A binder for this site on UPF0235 protein GX659_03485, a bacterial protein, had to cover mixed chemistry: strands bearing leucine and isoleucine side chains, backbone groups available for hydrogen bonding, and charges of both signs nearby.

Target sequence: MDLNFRKTSDGIVLNCRVTPRAKKSAIKGERLGVLQVALNAPPVDGKANEELIRLLSKSTGIPKSRILIIKGLAGRDKSVLFQGVTEKDLVFK

Starting design, an 85-residue minibinder: EEEEEEEEGELTEEQYRELLNAASRVENLLDSNRPFPLVREIRRMREEAYKHPHYAGQFLRWLEYVEREYERQQRERRERERRRQ

A model of the two together, with the target as the first chain:
Amino acid sequence: MDLNFRKTSDGIVLNCRVTPRAKKSAIKGERLGVLQVALNAPPVDGKANEELIRLLSKSTGIPKSRILIIKGLAGRDKSVLFQGVTEKDLVFK
Amino acid sequence: EEEEEEEEGELTEEQYRELLNAASRVENLLDSNRPFPLVREIRRMREEAYKHPHYAGQFLRWLEYVEREYERQQRERRERERRRQ
Repeated sequence: MDLNFRKTSDGIVLNCRVTPRAKKSAIKGERLGVLQVALNAPPVDGKANEELIRLLSKSTGIPKSRILIIKGLAGRDKSVLFQGVTEKDLVFK
Repeated sequence: EEEEEEEEGELTEEQYRELLNAASRVENLLDSNRPFPLVREIRRMREEAYKHPHYAGQFLRWLEYVEREYERQQRERRERERRRQ
């Protein structure tokens, strides 16, 4: 998977495109360096953001406390910071 | 004998959406480097977050990140100003 990672002083940032109202929450792959994510959550009630963090935590093994949506809290295009990790730590299963 | 009681402490879906839209405005202010309105909005949103502990976790962490980014931008601005003098 060829994701566009951005290194920062706080960790690694990647971009996600979320698709709400899915039957099952899953990482669907990558498109143009952007992670494609399906969520079984409605798009507008904050539950989608919580579900995204839960899914990313399970998929990478990185604790939820190190995962923060830093941009796009209200939108479907999101930037996610993984705190205190390197690119080698960021592996999706 | 019955008193009317307003329901408190719970947010409707619309109120929650408005909070997220306000967060988007803060994001735009940070991106446009407009520090005066940004500081004011951060303080207001932090006060609102404490009124609704249901949202406190991720929302407060996001605010802390935004505040750190603002401080970083201001240090860079001051450094550039000194180098020009």

The binder met the site mainly through helices 1 and 3, and every mutation below was on the binder. All structures and affinity changes came from computer modelling, and none was measured.

## Mutant 1: Glu27Val, Arg61Glu, Arg72Leu

Glu27 lay against target Lys71 and hydrogen-bonded to the Gly72 and Leu73 backbone. Arg61 hydrogen-bonded to target Gln83 and the Ser65 and Ile67 backbone, also touching Ser65 and Leu68. Arg72 bonded to target Ser9 and Asp10. Predicted affinity fell sharply, and the model found no reliable binding arrangement. Losing several polar anchors was the likely cause, though their shares could not be separated.

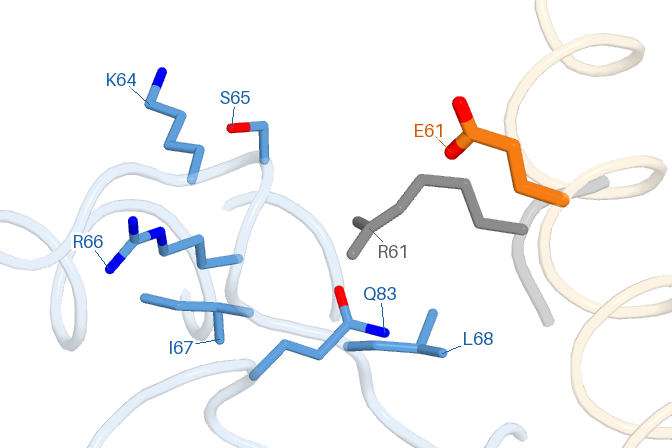
Arg61Glu laid onto the earlier pose near target Ser65, Ile67 and Gln83, with the old side chain gray, the new orange and target residues blue. These views use one predicted model apiece and draw its polar contacts as dashes; some don't hold up in repeat predictions, and the text doesn't count them.

## Mutant 2: Arg72Lys

Arg72, on helix 3, hydrogen-bonded to target Ser9 and formed a salt bridge with Asp10. With lysine, predicted affinity held about steady. The new side chain only grazed both partners, suggesting that these bonds contributed little.

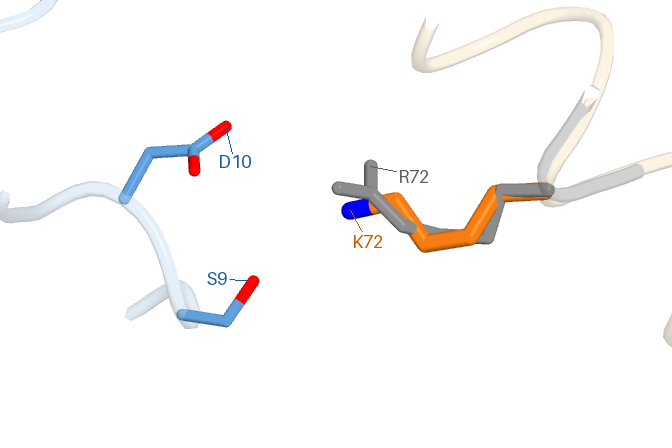
Arg72Lys beside target Ser9 and Asp10.

## Mutant 3: Glu1Ser, Trp62Phe

Terminal Glu1 had no stable target contact. Trp62, on helix 3, packed against target Ile70 and Leu73 and hydrogen-bonded to the Ile70 backbone. Predicted affinity rose, and this became the current lead. Phe62 kept both packing contacts without the hydrogen bond, while Ser1 stayed clear. A smaller ring may have fitted better, but neither mutation was tested alone.

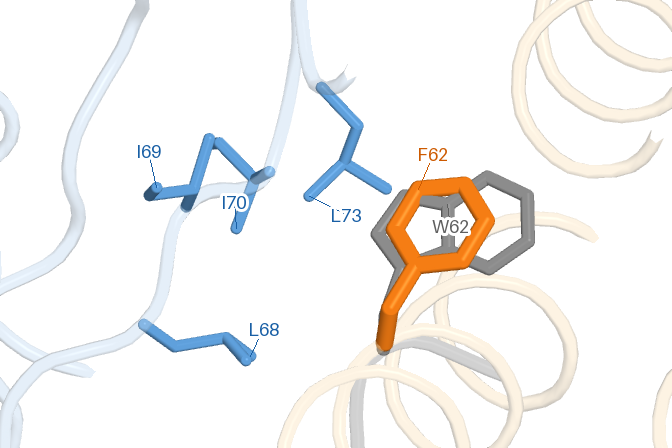
Trp62Phe near target Ile70 and Leu73.

## Mutant 4: Tyr50Glu

Tyr50 sat on helix 2 without a lasting target contact. The mutation was expected to enhance affinity and was carried forward. The new glutamate made no steady contact either, so the interface did not explain the gain.

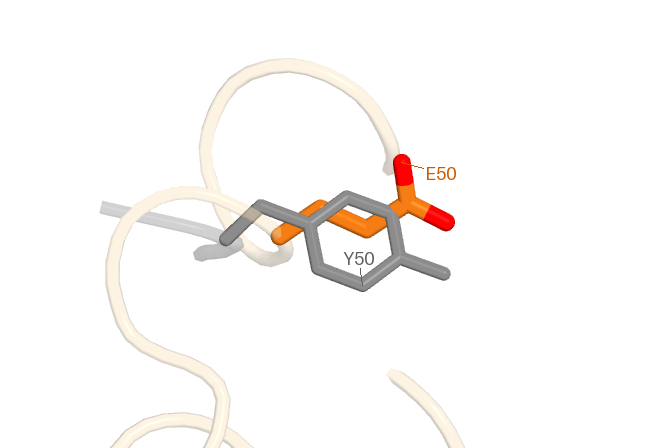
Tyr50Glu, with no target residue close enough to draw.

## Mutant 5: Glu48Ile, Gln58Asn

Glu48, on helix 2, was off the interface, while Gln58, on helix 3, rested on target Ile53. Predicted affinity fell. Ile48 remained out of contact, and Asn58 only brushed target Glu50 and Ile53. Shorter reach may have mattered, as might the helix 2 change.

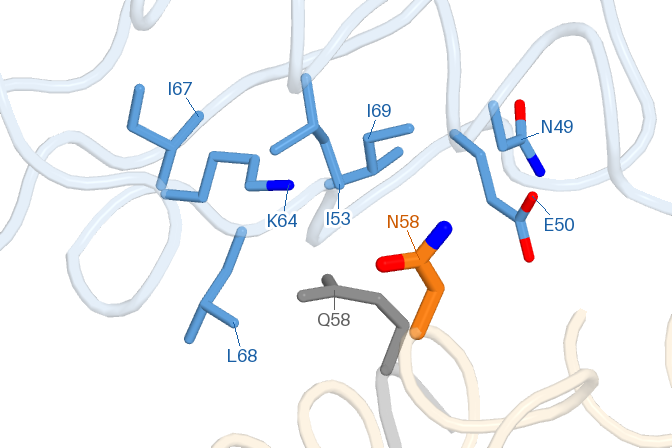
Gln58Asn near target Glu50 and Ile53.

## Mutant 6: Tyr16Lys, Phe62Asn

In the current lead, Tyr16 of helix 1 packed against target Gly46 and hydrogen-bonded to target Glu50. Phe62 covered target Ile70 and Leu73. A large drop in predicted affinity followed, with no trustworthy model of the complex. Removing two aromatic rings probably cost too much packing.

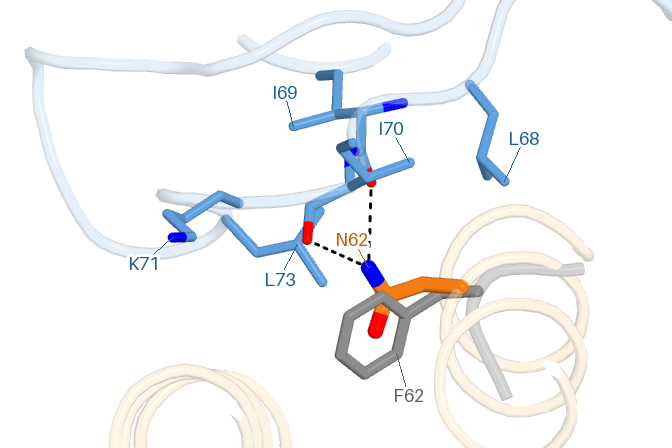
Phe62Asn near target Ile70 and Leu73.

## Mutant 7: Arg61Met, Arg68Met

Arg61 held its hydrogen bonds to target Ser65, Ile67 and Gln83, and Arg68, further along helix 3, paired with target Asp10. The double mutation was expected to reduce affinity. Met61 retained only packing on target Leu68, and Met68 scarcely reached Asp10. Tyr16 gained contact with target Asp45, apparently too little to offset the lost polar bonds.

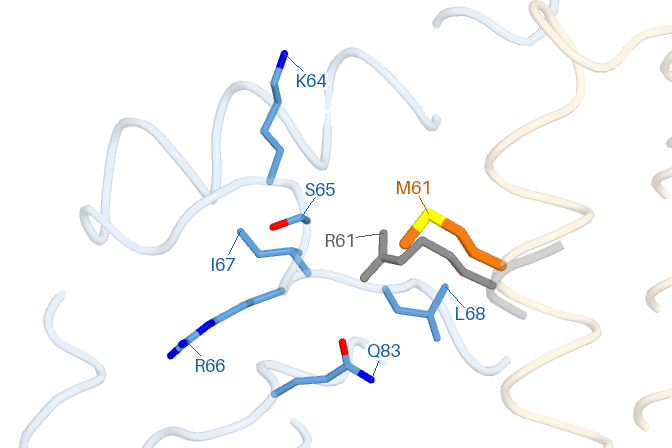
Arg61Met near target Ser65, Ile67, Leu68 and Gln83.

## Mutant 8: Glu27Ile

Glu27, on helix 1, touched target Lys71 and accepted hydrogen bonds from the Gly72 and Leu73 backbone. Predicted affinity plunged, and the binder could not be placed with confidence. Isoleucine has no side-chain acceptor, so it likely left those backbone NH groups without a partner.

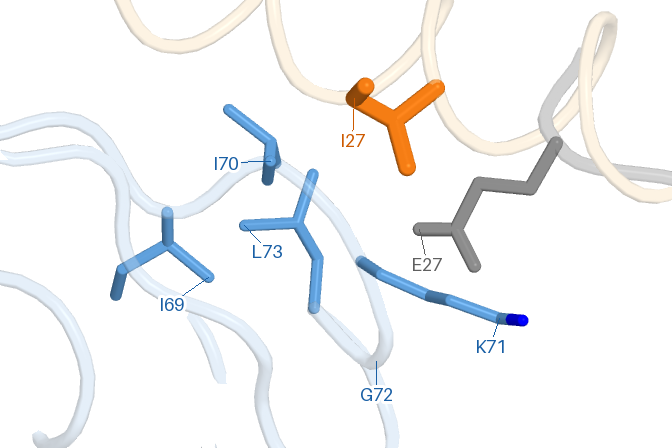
Glu27Ile beside target Lys71, Gly72 and Leu73.

## Mutant 9: Glu27Asp, Ser32Arg, Gly57Arg

Glu27 bound the target's Lys71 to Leu73 stretch, whereas Ser32 (helix 1) and Gly57 (helix 3) had no steady contacts. Predicted affinity rose, making this the current lead. Asp27 kept the target Lys71 contact and Gly72 hydrogen bond, Arg57 grazed target Glu50, and Arg32 stayed clear. Phe59 gained packing on target Leu73, while Arg61 lost its packing on target Ser65. The shorter acid may have let the binder settle closer, but no mutation could be credited individually.

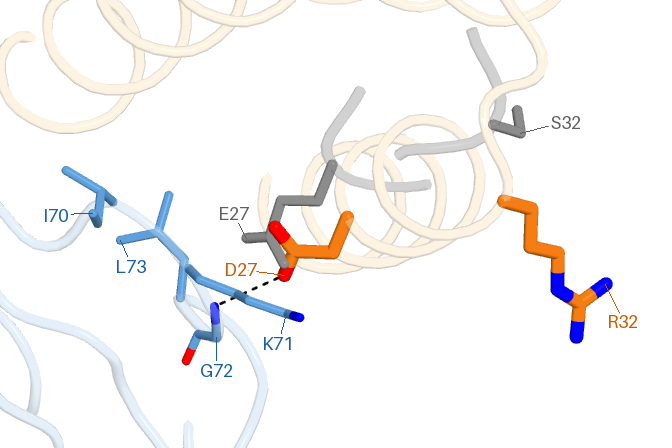
Glu27Asp and Ser32Arg, with target Lys71, Gly72 and Leu73.

## Mutant 10: Arg61Ile

Arg61 still hydrogen-bonded to target Gln83 and the Ser65 and Ile67 backbone, and lay along Leu68. Isoleucine was expected to reduce affinity greatly. Only the Leu68 packing survived. Asp27 gained a salt bridge to target Lys71 and Phe62 packed against that lysine, but these apparently could not replace the guanidinium's hydrogen bonds.

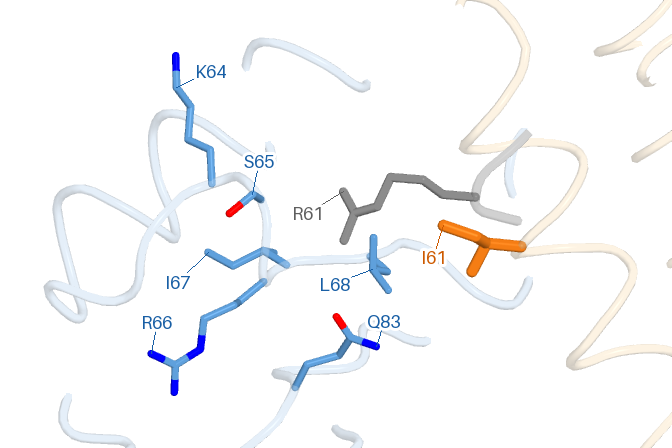
Arg61Ile near target Ser65, Ile67, Leu68 and Gln83.

## Mutant 11: Pro35Leu, Gln58Asn, Arg82Glu

Of the original residues only Gln58 had a steady contact, with target Ile53. Pro35 lay on helix 2 and Arg82 late in helix 3. Predicted affinity was essentially unchanged. Asn58 made glancing contact with target Glu50 and Ile53, and the other two made none, leaving open whether effects had cancelled.

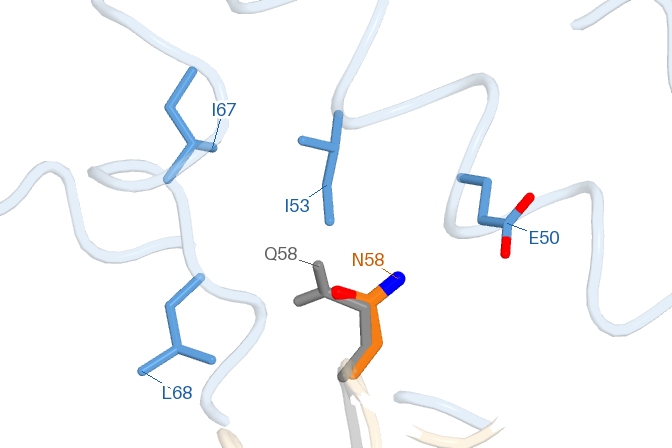
Gln58Asn with target Glu50 and Ile53.

## Mutant 12: Gln58Asn

Here Gln58, which packed on target Ile53, was shortened alone. Predicted affinity fell steeply. Asn58 only skimmed target Ile53 and Leu68, suggesting that reach mattered. The companion mutations in mutant 11 may have compensated, though the contacts did not show how.

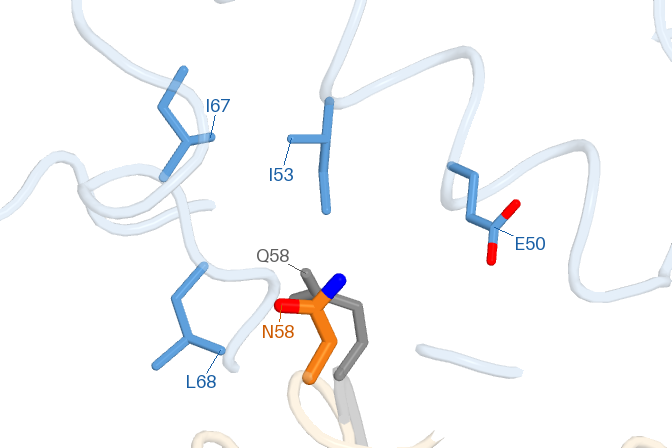
Gln58Asn near target Ile53 and Leu68.

## Mutant 13: Asp27Glu, Val39Gly

Asp27 touched target Lys71 and bonded to the Gly72 backbone, while Val39, on helix 2, had no target partner. The pair was expected to reduce affinity substantially. Glu27 kept both contacts, but Phe59 left target Leu73 and Arg61 regained packing on target Ser65, reversing the shifts in mutant 9. Glycine could also have destabilized helix 2, so the cause remained ambiguous.

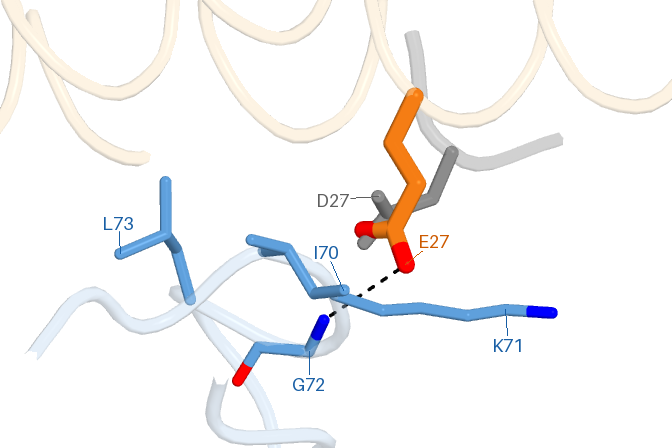
Asp27Glu beside target Lys71 and Gly72.

## Mutant 14: Ala22Leu

Ala22 sat on helix 1 with no stable target contact. Leucine lowered predicted affinity. It made no target contact either, so the reason was unclear, although crowding within the binder was possible.

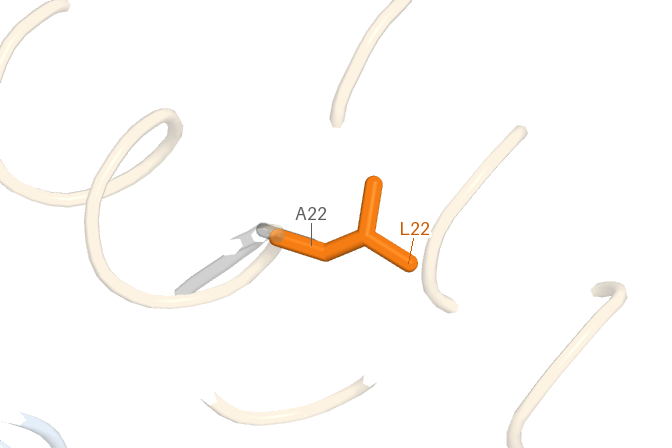
Ala22Leu, with no target residue near enough to show.

## Mutant 15: Phe59Leu, Phe62Tyr

Both helix 3 phenylalanines packed against target Leu73, and Phe62 also covered Ile70. Predicted affinity dropped a long way. Leu59 hardly reached Leu73, Tyr62 kept both contacts, and Gln58 gained packing and a hydrogen bond with target Glu50. Thinner packing at 59 or a hydroxyl in nonpolar surroundings could have been responsible.

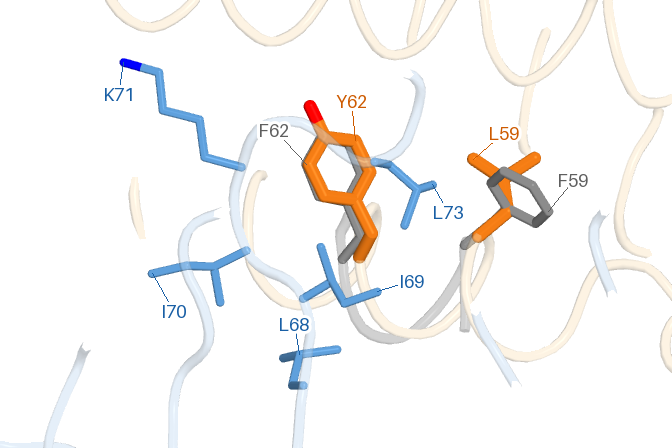
Phe59Leu and Phe62Tyr near target Ile70 and Leu73.

## Mutant 16: Tyr65Glu

Tyr65, on helix 3, lay across target Leu68, Ile70 and Leu81. Predicted affinity fell drastically, and no dependable bound structure emerged. Glutamate likely both removed the ring's packing and pressed a charge against a hydrophobic patch.

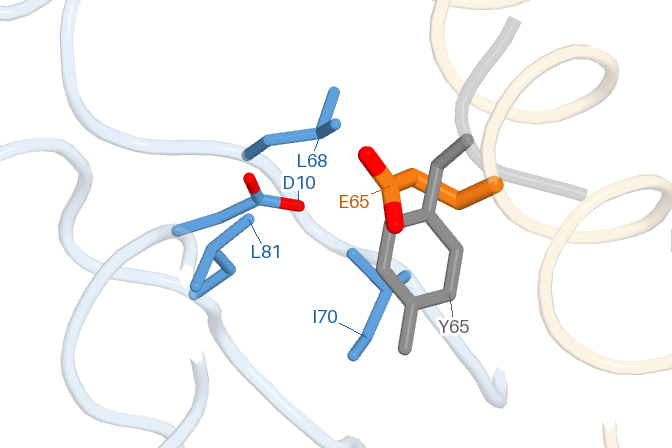
Tyr65Glu near target Leu68, Ile70 and Leu81.

## Mutant 17: Leu20Phe, Asp31Glu, Gln58Met

On helix 1, Leu20 packed against target Leu73 and Ala74, and Asp31 formed a salt bridge with target Lys71. Gln58 touched target Ile53. Little changed in predicted affinity. Phe20 added target Gly46 while Tyr16 lost it, Glu31 kept the bridge, and Met58 moved to target Asn49, Glu50 and Leu73. Gains and losses may have balanced.

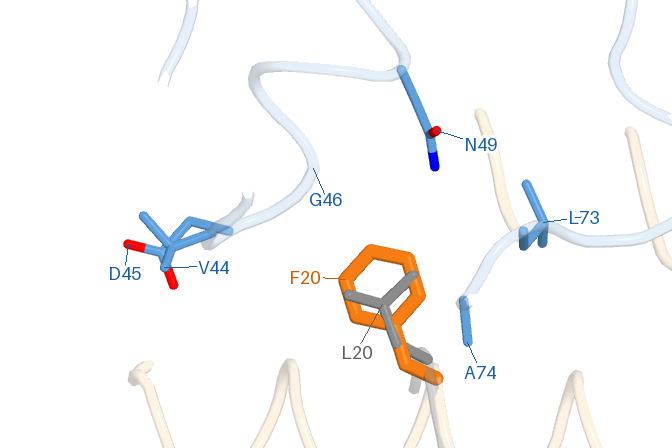
Leu20Phe near target Gly46, Leu73 and Ala74.

## Mutant 18: Arg61Phe

Arg61 combined packing on target Leu68 with hydrogen bonds to Ser65, Ile67 and Gln83. The ring was expected to reduce affinity severely. Phe61 touched only Leu68, and Tyr65 lost target Leu81. As with methionine and isoleucine, nonpolar bulk seemed a poor substitute for hydrogen-bond donors.

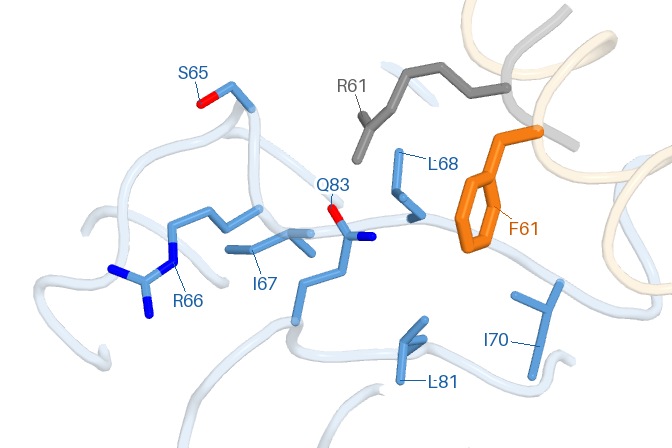
Arg61Phe near target Ser65, Ile67, Leu68 and Gln83.

## Mutant 19: Gln58Phe, Arg68Thr

Gln58 rested on target Ile53, and Arg68 formed a salt bridge with target Asp10. Predicted affinity fell heavily. Phe58 packed against target Glu50 and Ile53, Thr68 lost contact, and Arg72 took up a bridge to Asp10. Either a ring beside a carboxylate or the loss of Arg68 could have hurt.

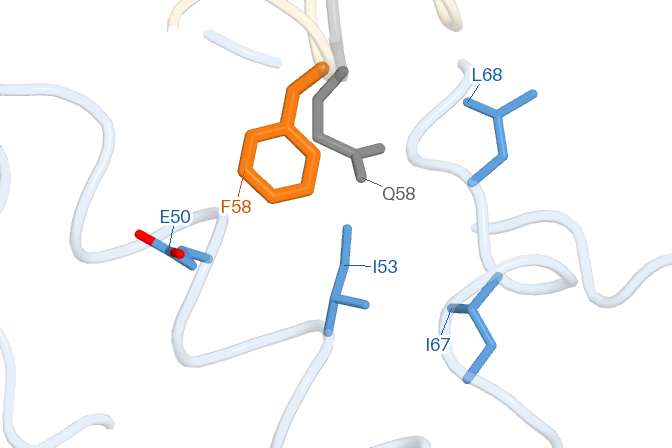
Gln58Phe near target Glu50 and Ile53.

## What the target wanted

Mutant 9 was the best design overall, carrying Glu1Ser, Glu27Asp, Ser32Arg, Tyr50Glu, Gly57Arg and Trp62Phe. Its predicted affinity was far above the starting design's, with a confidently modelled interface.

Final sequence: SEEEEEEEGELTEEQYRELLNAASRVDNLLDRNRPFPLVREIRRMREEAEKHPHYARQFLRFLEYVEREYERQQRERRERERRRQ

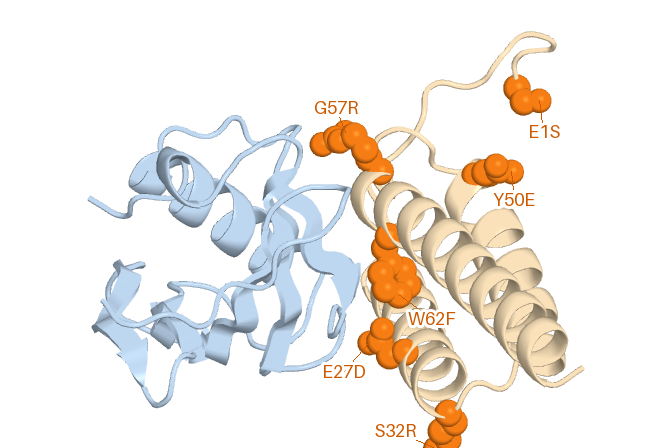
The final complex, with the target pale blue, the binder pale orange and side chains differing from the start as orange spheres.

The predictions favored a hydrophobic center, with binder Tyr65, Phe62 and Phe59 covering target Leu68, Ile70, Leu73 and Leu81. Binder Tyr16, Leu20 and Ala23 extended the packing across target Gly46, Leu73 and Ala74.

Around that center, they favored side chains that satisfied the target's backbone: arginine at binder position 61 and an acid at 27, aspartate in the best design. Glutamine suited position 58, reaching target Ile53. Salt bridges from binder Glu10, Asp31 and Arg68 to target Lys47, Lys71 and Asp10, respectively, completed the rim, though none was tested alone. Position 72 tolerated lysine.

The clearest things to avoid, by these predictions, were nonpolar residues at binder positions 27 and 61, an acid at 65, and shortening 58 on its own. Positions without target contacts, such as 22 and 50, also shifted predicted affinity and could not be assumed neutral.